# Fitting a minibinder to ribosomal RNA large subunit methyltransferase H

This site on bacterial ribosomal RNA large subunit methyltransferase H poses a problem of mixed chemistry: hydrophobic side chains lie among acidic and basic ones. A binder has to cover the greasy surface without stranding the neighbouring charges away from water or a partner.

Target sequence: MRMQLLMIGKTRRPEMRAIIDDYVNRIRRSCAIEILEVRDAEAALKKLEANRAATAILLDADGRSFDSNAFAKWLGELRDRGTRQVIFICGNADGFPESLRERVSQRISLSAMTLSHELVRAVLAEQIYRAFAILSGSPYPK

Starting binder, 63 residues: MSEESRRERVRRFARALLRLLARPDAGSEQGDRDERRLFKRYGINPGDREWIALVNEVLEEES

Predicted structure:
């Protein structure tokens, strides 16, 4: 299983970029993962059209709620059923336009609180790292 | 400082940060200054990934 973090707009805060890169590097020990930054939702749609076989998911406050254990179980089920690629789509400050919401039916939320879009990206990276620690039965490294 | 004591300090930081982010002025210039002061008060490096992990733990506990 391969993962892509498809970010609409750059992560501008250097501290957030540093944290996201650190978690992504650590996740690579368990799963192929990449960050792809695109300029806007139209560019994101083009990437999705070029890769229709991928499981695409929006990070959306109105999406299905997960705690860490449920998220890990859900990722494990995707892997175990042979999912080739998962694309997590992270919005910008303005959220997602209707065209993207209409194209991507799966939506998840990793927080009950509304968080800034850059904090959501860091939260996602941490939750993926935590999920692989849970799935392997290893202690979560600090 | 012990690892347990440091971890508890970061958890207190995480709770305080979440209260700031819940304010109507979150993301404003004043809100950004208050956030920076909070990192400094607790001695937390904003680029260190550990605080994100503890923020996520606090979010799950309070949801």
């Amino acid at each position: 299983m391969r993962m892509q973090l498809l970010m609409i707009g750059k992560t501008r805060r250097p501290e957030m970029r540093a944290i996201i890169d650190d978690y992504v590097n650590r996740i690579r020990r368990s799963c192929a993962i990449e960050i792809l930054e695109v300029r806007d939702a139209e560019a994101a749609l083009k990437k999705l059209e070029a890769n229709r076989a991928a499981t695409a998911i929006l990070l959306d406050a109105d999406g299905r709620s997960f705690d860490s254990n449920a998220f890990a179980k859900w990722l494990g089920e995707l892997r175990d059923r042979g999912t080739r690629q998962v694309i997590f789509i992270c919005g910008n400050a303005d959220g997602f336009p209707e065209s993207l919401r209409e194209r991507v039916s799966q939506r998840i939320s990793l927080s009950a609180m509304t968080l800034s879009h850059e904090l959501v990206r860091a939260v996602l990276a941490e939750q993926i790292y935590r999920a692989f620690a849970i799935l392997s039965g290893s202690p979560y490294p600090k | 400082m012990s690892e347990e004591s440091r971890r508890e300090r970061v958890r207190r930081f995480a709770r305080a940060l979440l209260r700031l982010l819940a304010r109507p002025d979150a993301g404003s210039e004043q809100g950004d200054r208050d956030e920076r002061r909070l990192f400094k008060r607790y001695g937390i490096n904003p680029g260190d990934r550990e605080w994100i992990a503890l923020v996520n733990e606090v979010l799950e506990e309070e949801s």

The binder meets the target mainly through helix 3, with further contacts from its other helices and a loop. All structures and interface effects here are computed rather than measured. Each variant is built on and compared with the running best, initially the starting design.

## W51→F + L59→I

This pair is predicted to bind much worse. On binder helix 3, W51 rests against target M16, I19 and L119, and L59 against target M113. The mutations keep both positions hydrophobic but shrink the ring and move the aliphatic branch point. No reliable pose emerges to show which matters, and neither is kept.

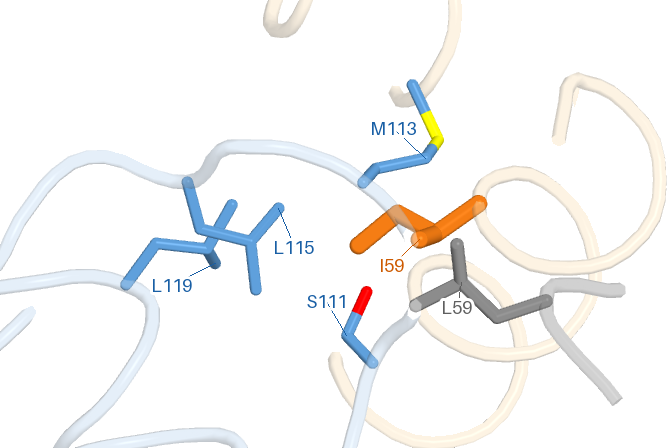
Binder L59→I, with the old side chain in gray, the new one in orange, and target S111, M113, L115 and L119 in blue. Throughout, dashed lines are the polar contacts of just the one model drawn; only those that persist from model to model count as bonds in the text.

## A53→S

The modelled interaction gets weaker. Binder A53, on helix 3, fits against target E126 and Y140, and its backbone hydrogen-bonds to target R130. Serine may put a hydroxyl where it cannot replace its lost water, although the variant's placement is too uncertain to confirm that.

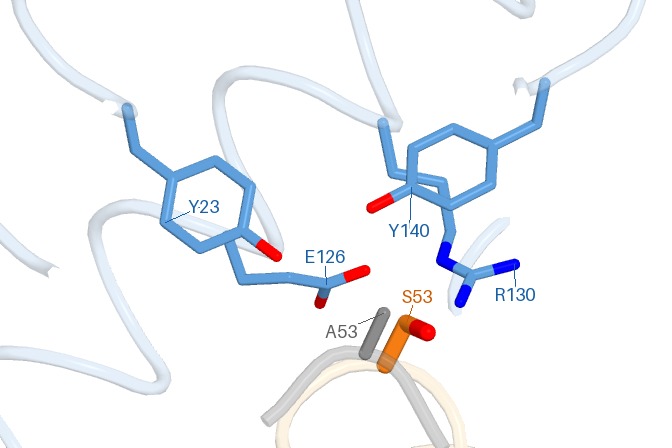
Binder A53→S beside target Y23, E126, R130 and Y140.

## E35→D + R49→K

The predicted effect is negative. Binder E35, on helix 2, forms a salt bridge with target R13. Binder R49, on helix 3, lies along target I19, D22, Y23 and the like-charged R26, pairing with D22 and hydrogen-bonding to the target backbone at K142. Both mutations preserve charge but shorten reach, so geometry may matter, though the new contacts are unresolved.

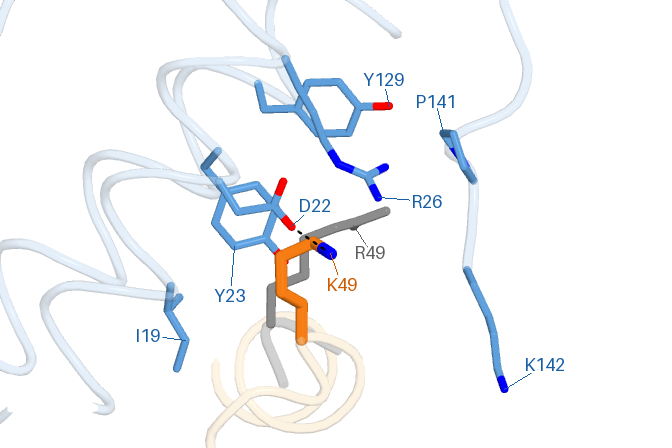
Binder R49→K among target I19, D22, Y23, R26 and K142.

## L18→E + I52→Y

Together these are predicted to destabilize the complex. Binder L18, on helix 1, covers target M113, while I52, on helix 3, nestles among target I19, A122 and E126. A charge against methionine or a bulky ring in isoleucine's space could each be costly. With no dependable pose, both remain guesses.

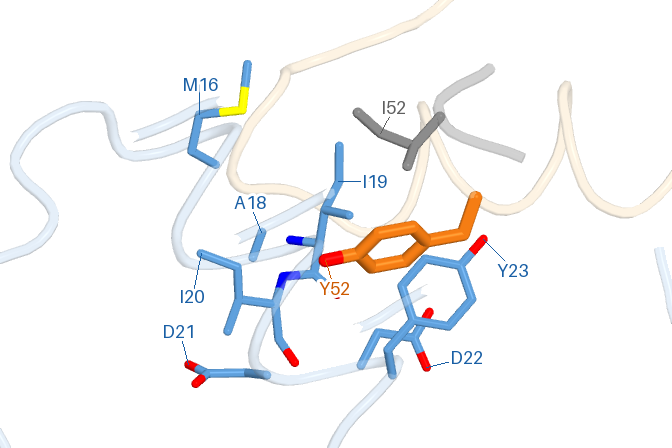
Binder I52→Y laid onto the earlier pose, near target M16, I19, D22 and Y23.

## P46→H

This variant is predicted to bind worse. Binder P46 sits in the loop before helix 3, against target E15. Histidine removes proline's backbone constraint and may loosen that loop, but its own position cannot be assigned with confidence.

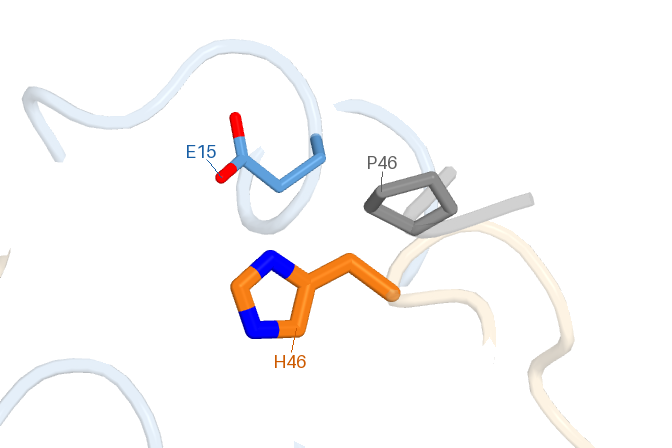
Binder P46→H next to target E15.

## L18→V + E60→S

The pair weakens the modelled interaction. Binder L18 contacts target M113, and E60, late in helix 3, lies against target D67 and S68, hydrogen-bonding to both the backbone and side chain of S68. The shorter replacements may fail to reach these partners, though the model settles on no clear arrangement.

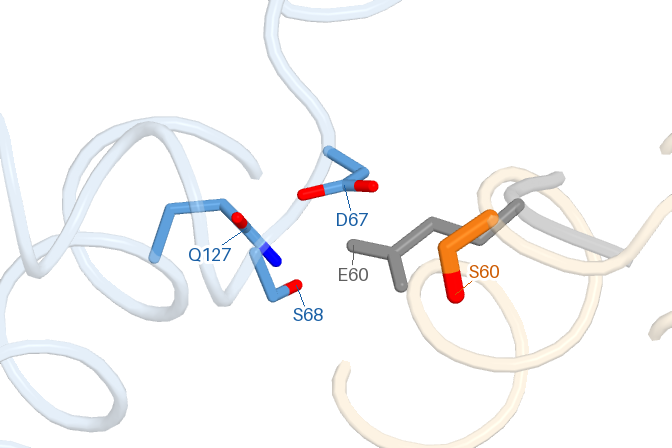
Binder E60→S with target D67, S68 and Q127.

## D48→F + A53→R

The predicted effect is strongly negative. Binder loop residue D48 only grazes target I19, whereas A53 sits directly against target E126 and Y140. Arginine could crowd that spot and repel target R130. The pose is uncertain, however, and the new phenylalanine may contribute too.

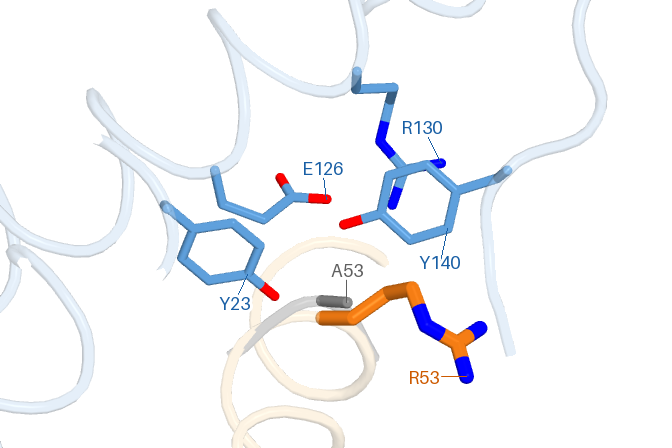
Binder A53→R among target Y23, E126, R130 and Y140.

## A22→M

The modelled interaction gets much weaker. Binder A22, on helix 1, makes only glancing contact with target M113. Methionine might need more room than is available, but there is no trustworthy pose, and the original contact does not explain so large an effect.

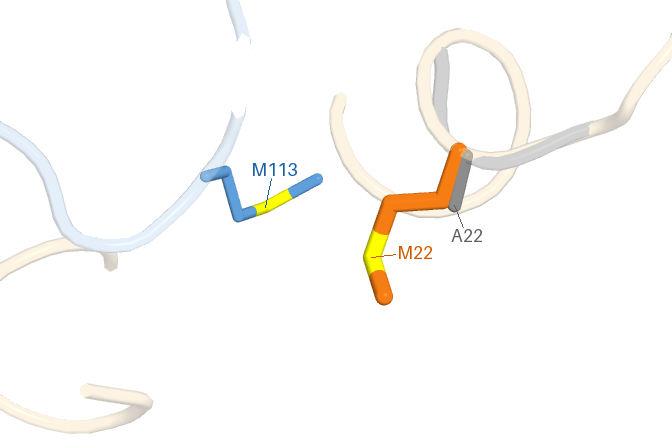
Binder A22→M overlaid on the earlier pose beside target M113.

## E3→V + A53→R

This combination is predicted to bind worse. Valine removes the helix 1 carboxylate that pairs binder E3 with target K142, and arginine again brings bulk and positive charge near target R130. Either could hurt, and the variant's contacts are too uncertain to separate them.

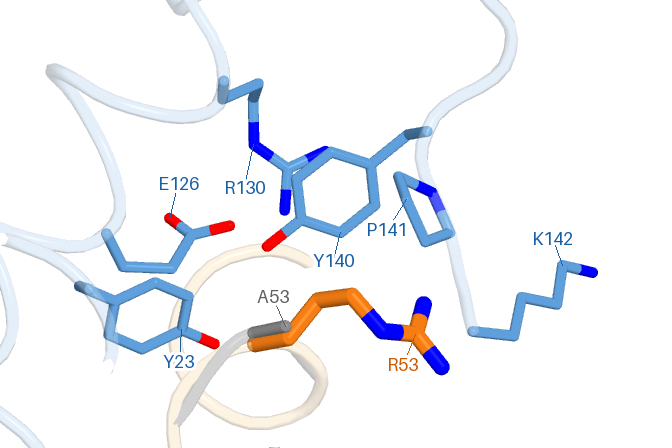
Binder A53→R near target E126, R130, Y140 and K142.

## A53→Q

Glutamine here is predicted to destabilize the complex. It is neutral but far longer than the alanine that fits against target E126 and Y140, and it yields no reliable pose. Together with the serine and arginine variants, this suggests a preference for a small nonpolar side chain.

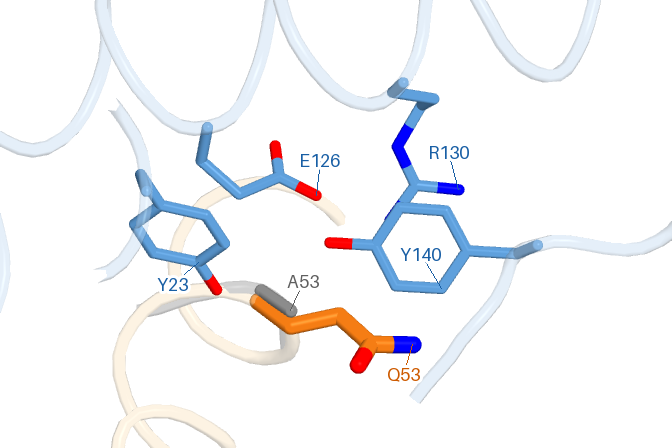
Binder A53→Q with target Y23, E126, R130 and Y140.

## W51→F

On its own, this mutation is predicted to bind much worse. Phenylalanine probably cannot span target M16, I19 and L119 as tryptophan does, although its contacts remain undetermined. This loss could account for the earlier W51→F + L59→I result, leaving the effect of L59→I unknown.

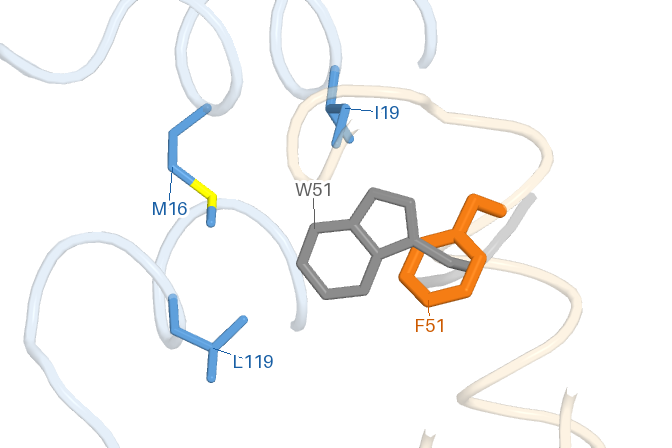
Binder W51→F laid onto the earlier pose, with target M16, I19 and L119.

## E35→Q + R49→A

These mutations greatly weaken the modelled interaction. They remove the charges behind the binder's salt bridges to target R13 and D22, and alanine also gives up the long side chain lying along target Y23 and R26. Those losses are plausible causes, but no clear pose emerges to apportion them.

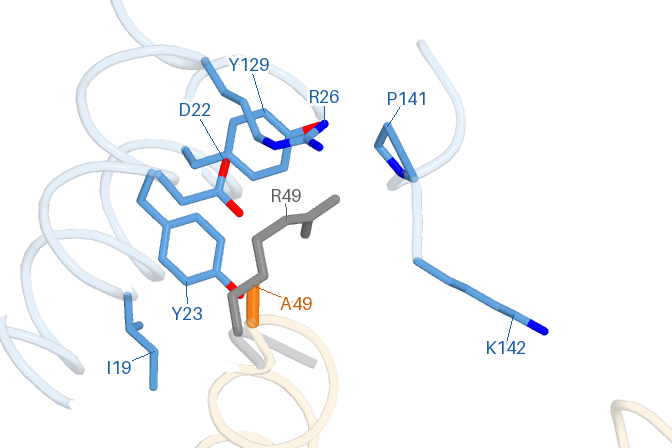
Binder R49→A superimposed on the earlier pose, near target D22, Y23, R26 and K142.

## E35→D + R49→Y

The pair is predicted to destabilize the complex severely. Tyrosine retains bulk at binder position 49 but cannot form arginine's salt bridge with target D22, and aspartate may fall short of target R13. The binding arrangement is again uncertain. The starting design remains the running best.

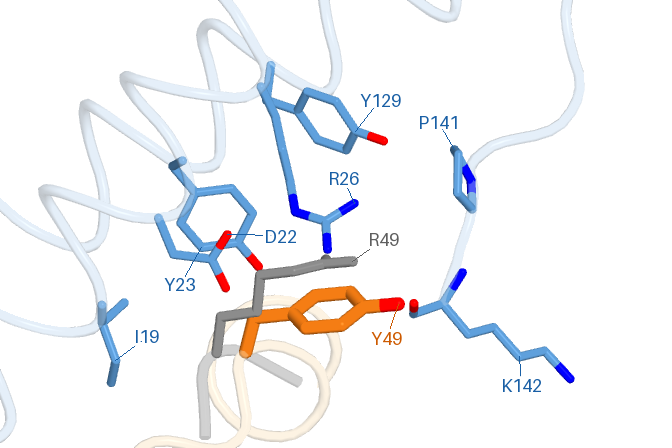
Binder R49→Y placed on the earlier pose, among target I19, D22, Y23 and R26.

## N56→V

This variant is predicted to bind much better. Binder N56, on helix 3, contacts target V123, E126 and Q127 and hydrogen-bonds to E126. Valine keeps only the V123 contact, while binder I52 also comes to rest against V123.

A hydrogen bond need not be a net gain, because polar groups must shed water to form it. Valine plausibly avoids that cost and offers target V123 a better matched nonpolar surface. N56→V is carried forward in the new running best.

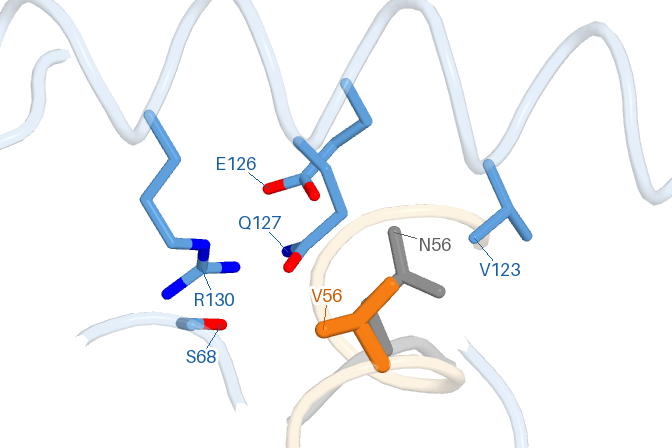
Binder N56→V beside target V123, E126 and Q127.

## V55→F + E60→Q

The modelled interaction gets stronger. Binder V55, on helix 3, has no steady target contact, whereas phenylalanine reaches target L119. Binder Q60 packs less against target S68 than E60 does, but keeps the hydrogen bonds to it and the contact with target D67, now without a negative charge beside that aspartate.

The surrounding packing shifts as well. Binder E57 settles against target R130 and binder L59 against target S111, while binder R49, W51 and I52 lose their respective packing with target I19, L119 and V123. Added aromatic coverage and reduced repulsion are both reasonable explanations, but neither mutation is tested alone. Both join N56→V in the running best.

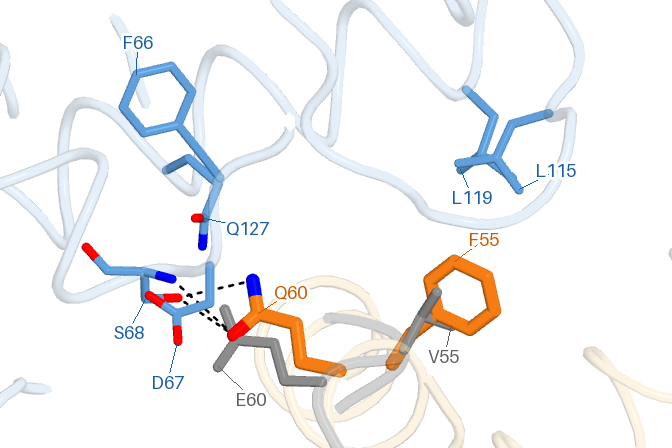
Binder V55→F + E60→Q with target D67, S68, L115 and L119.

## A22→E + G47→A

Predicted binding is essentially unchanged. Glutamate at binder position 22 only brushes target M113, as alanine does. In the binder loop, G47 has marginal contact with target E15, A18 and I19, and the added methyl group rests against E15. Binder R49 also gains packing with target K142. These added contacts bring no clear net benefit, so the pair is not kept.

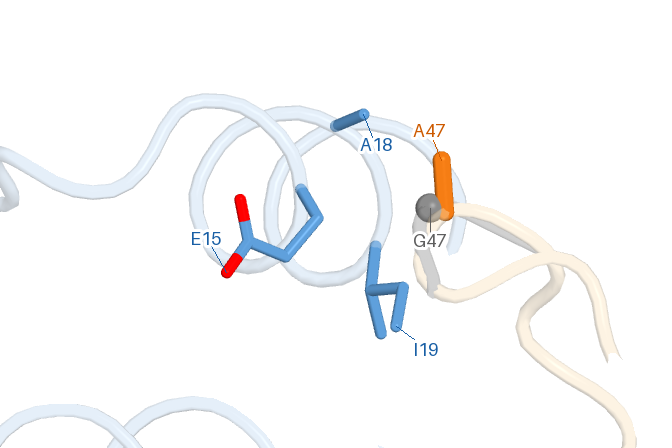
Binder G47→A near target E15, A18 and I19.

## L21→A

This mutation has a large negative predicted effect. Binder L21, on helix 1, only skims target M113, L115 and L119, and alanine makes similarly faint contact with target T114 and L115.

The larger changes occur elsewhere. Binder A53, E57 and L59 lose packing with target E126, R130 and M113, respectively, and binder R36 approaches the like-charged target R13. New contacts from binder L17 to target L119 and binder F55 to target V123 apparently do not compensate. Leucine may therefore act as a support that holds the helices in position against the target. The running best retains L21.

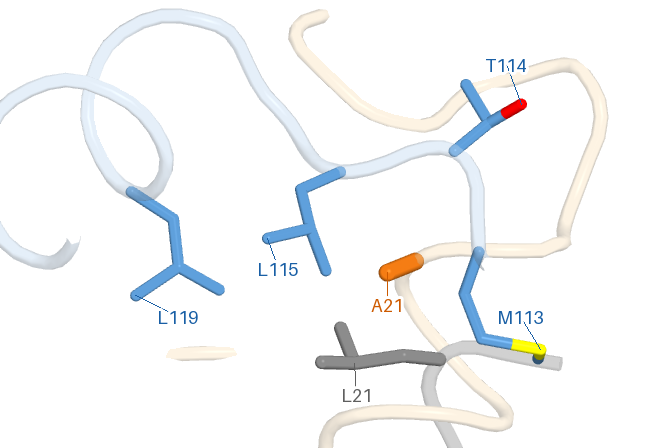
Binder L21→A with target M113, T114, L115 and L119.

## N56→V + V55→F + E60→Q

The overall best design carries these mutations, all on helix 3. It has a confidently modelled interface and is predicted to bind much better than the starting design.

Final binder: MSEESRRERVRRFARALLRLLARPDAGSEQGDRDERRLFKRYGINPGDREWIALFVEVLQEES

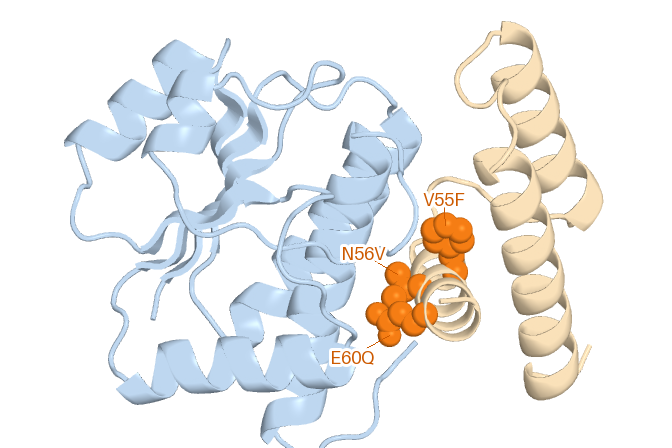
The whole final complex, with the target in pale blue, the binder in pale orange, and the side chains from V55→F + N56→V + E60→Q as orange spheres.

## What this target wants from a binder

The predictions favor a helix with a closely fitted hydrophobic face. That means tryptophan at binder position 51 over target M16 and I19, isoleucine at 52 against target I19 and A122, and a small alanine at 53 beside target E126 and Y140. The clearest individual gain comes from nonpolar valine at 56, facing target V123. An aromatic ring at 55, reaching target L119, is favored together with a neutral hydrogen-bonding amide at 60, beside target D67 and S68.

Around that face, the favored design keeps long charged side chains, pairing binder E35 with target R13 and binder R49 with target D22, although these positions are only tested together. It also retains binder P46 in the loop and leucines at 18, 21 and 59 near target M113.

The predictions argue against shrinking binder W51 or L21, making A53 larger or more polar, and introducing methionine at 22 or histidine at 46. Binder L21 deserves particular care, since a residue with little direct contact may still position the rest of the interface.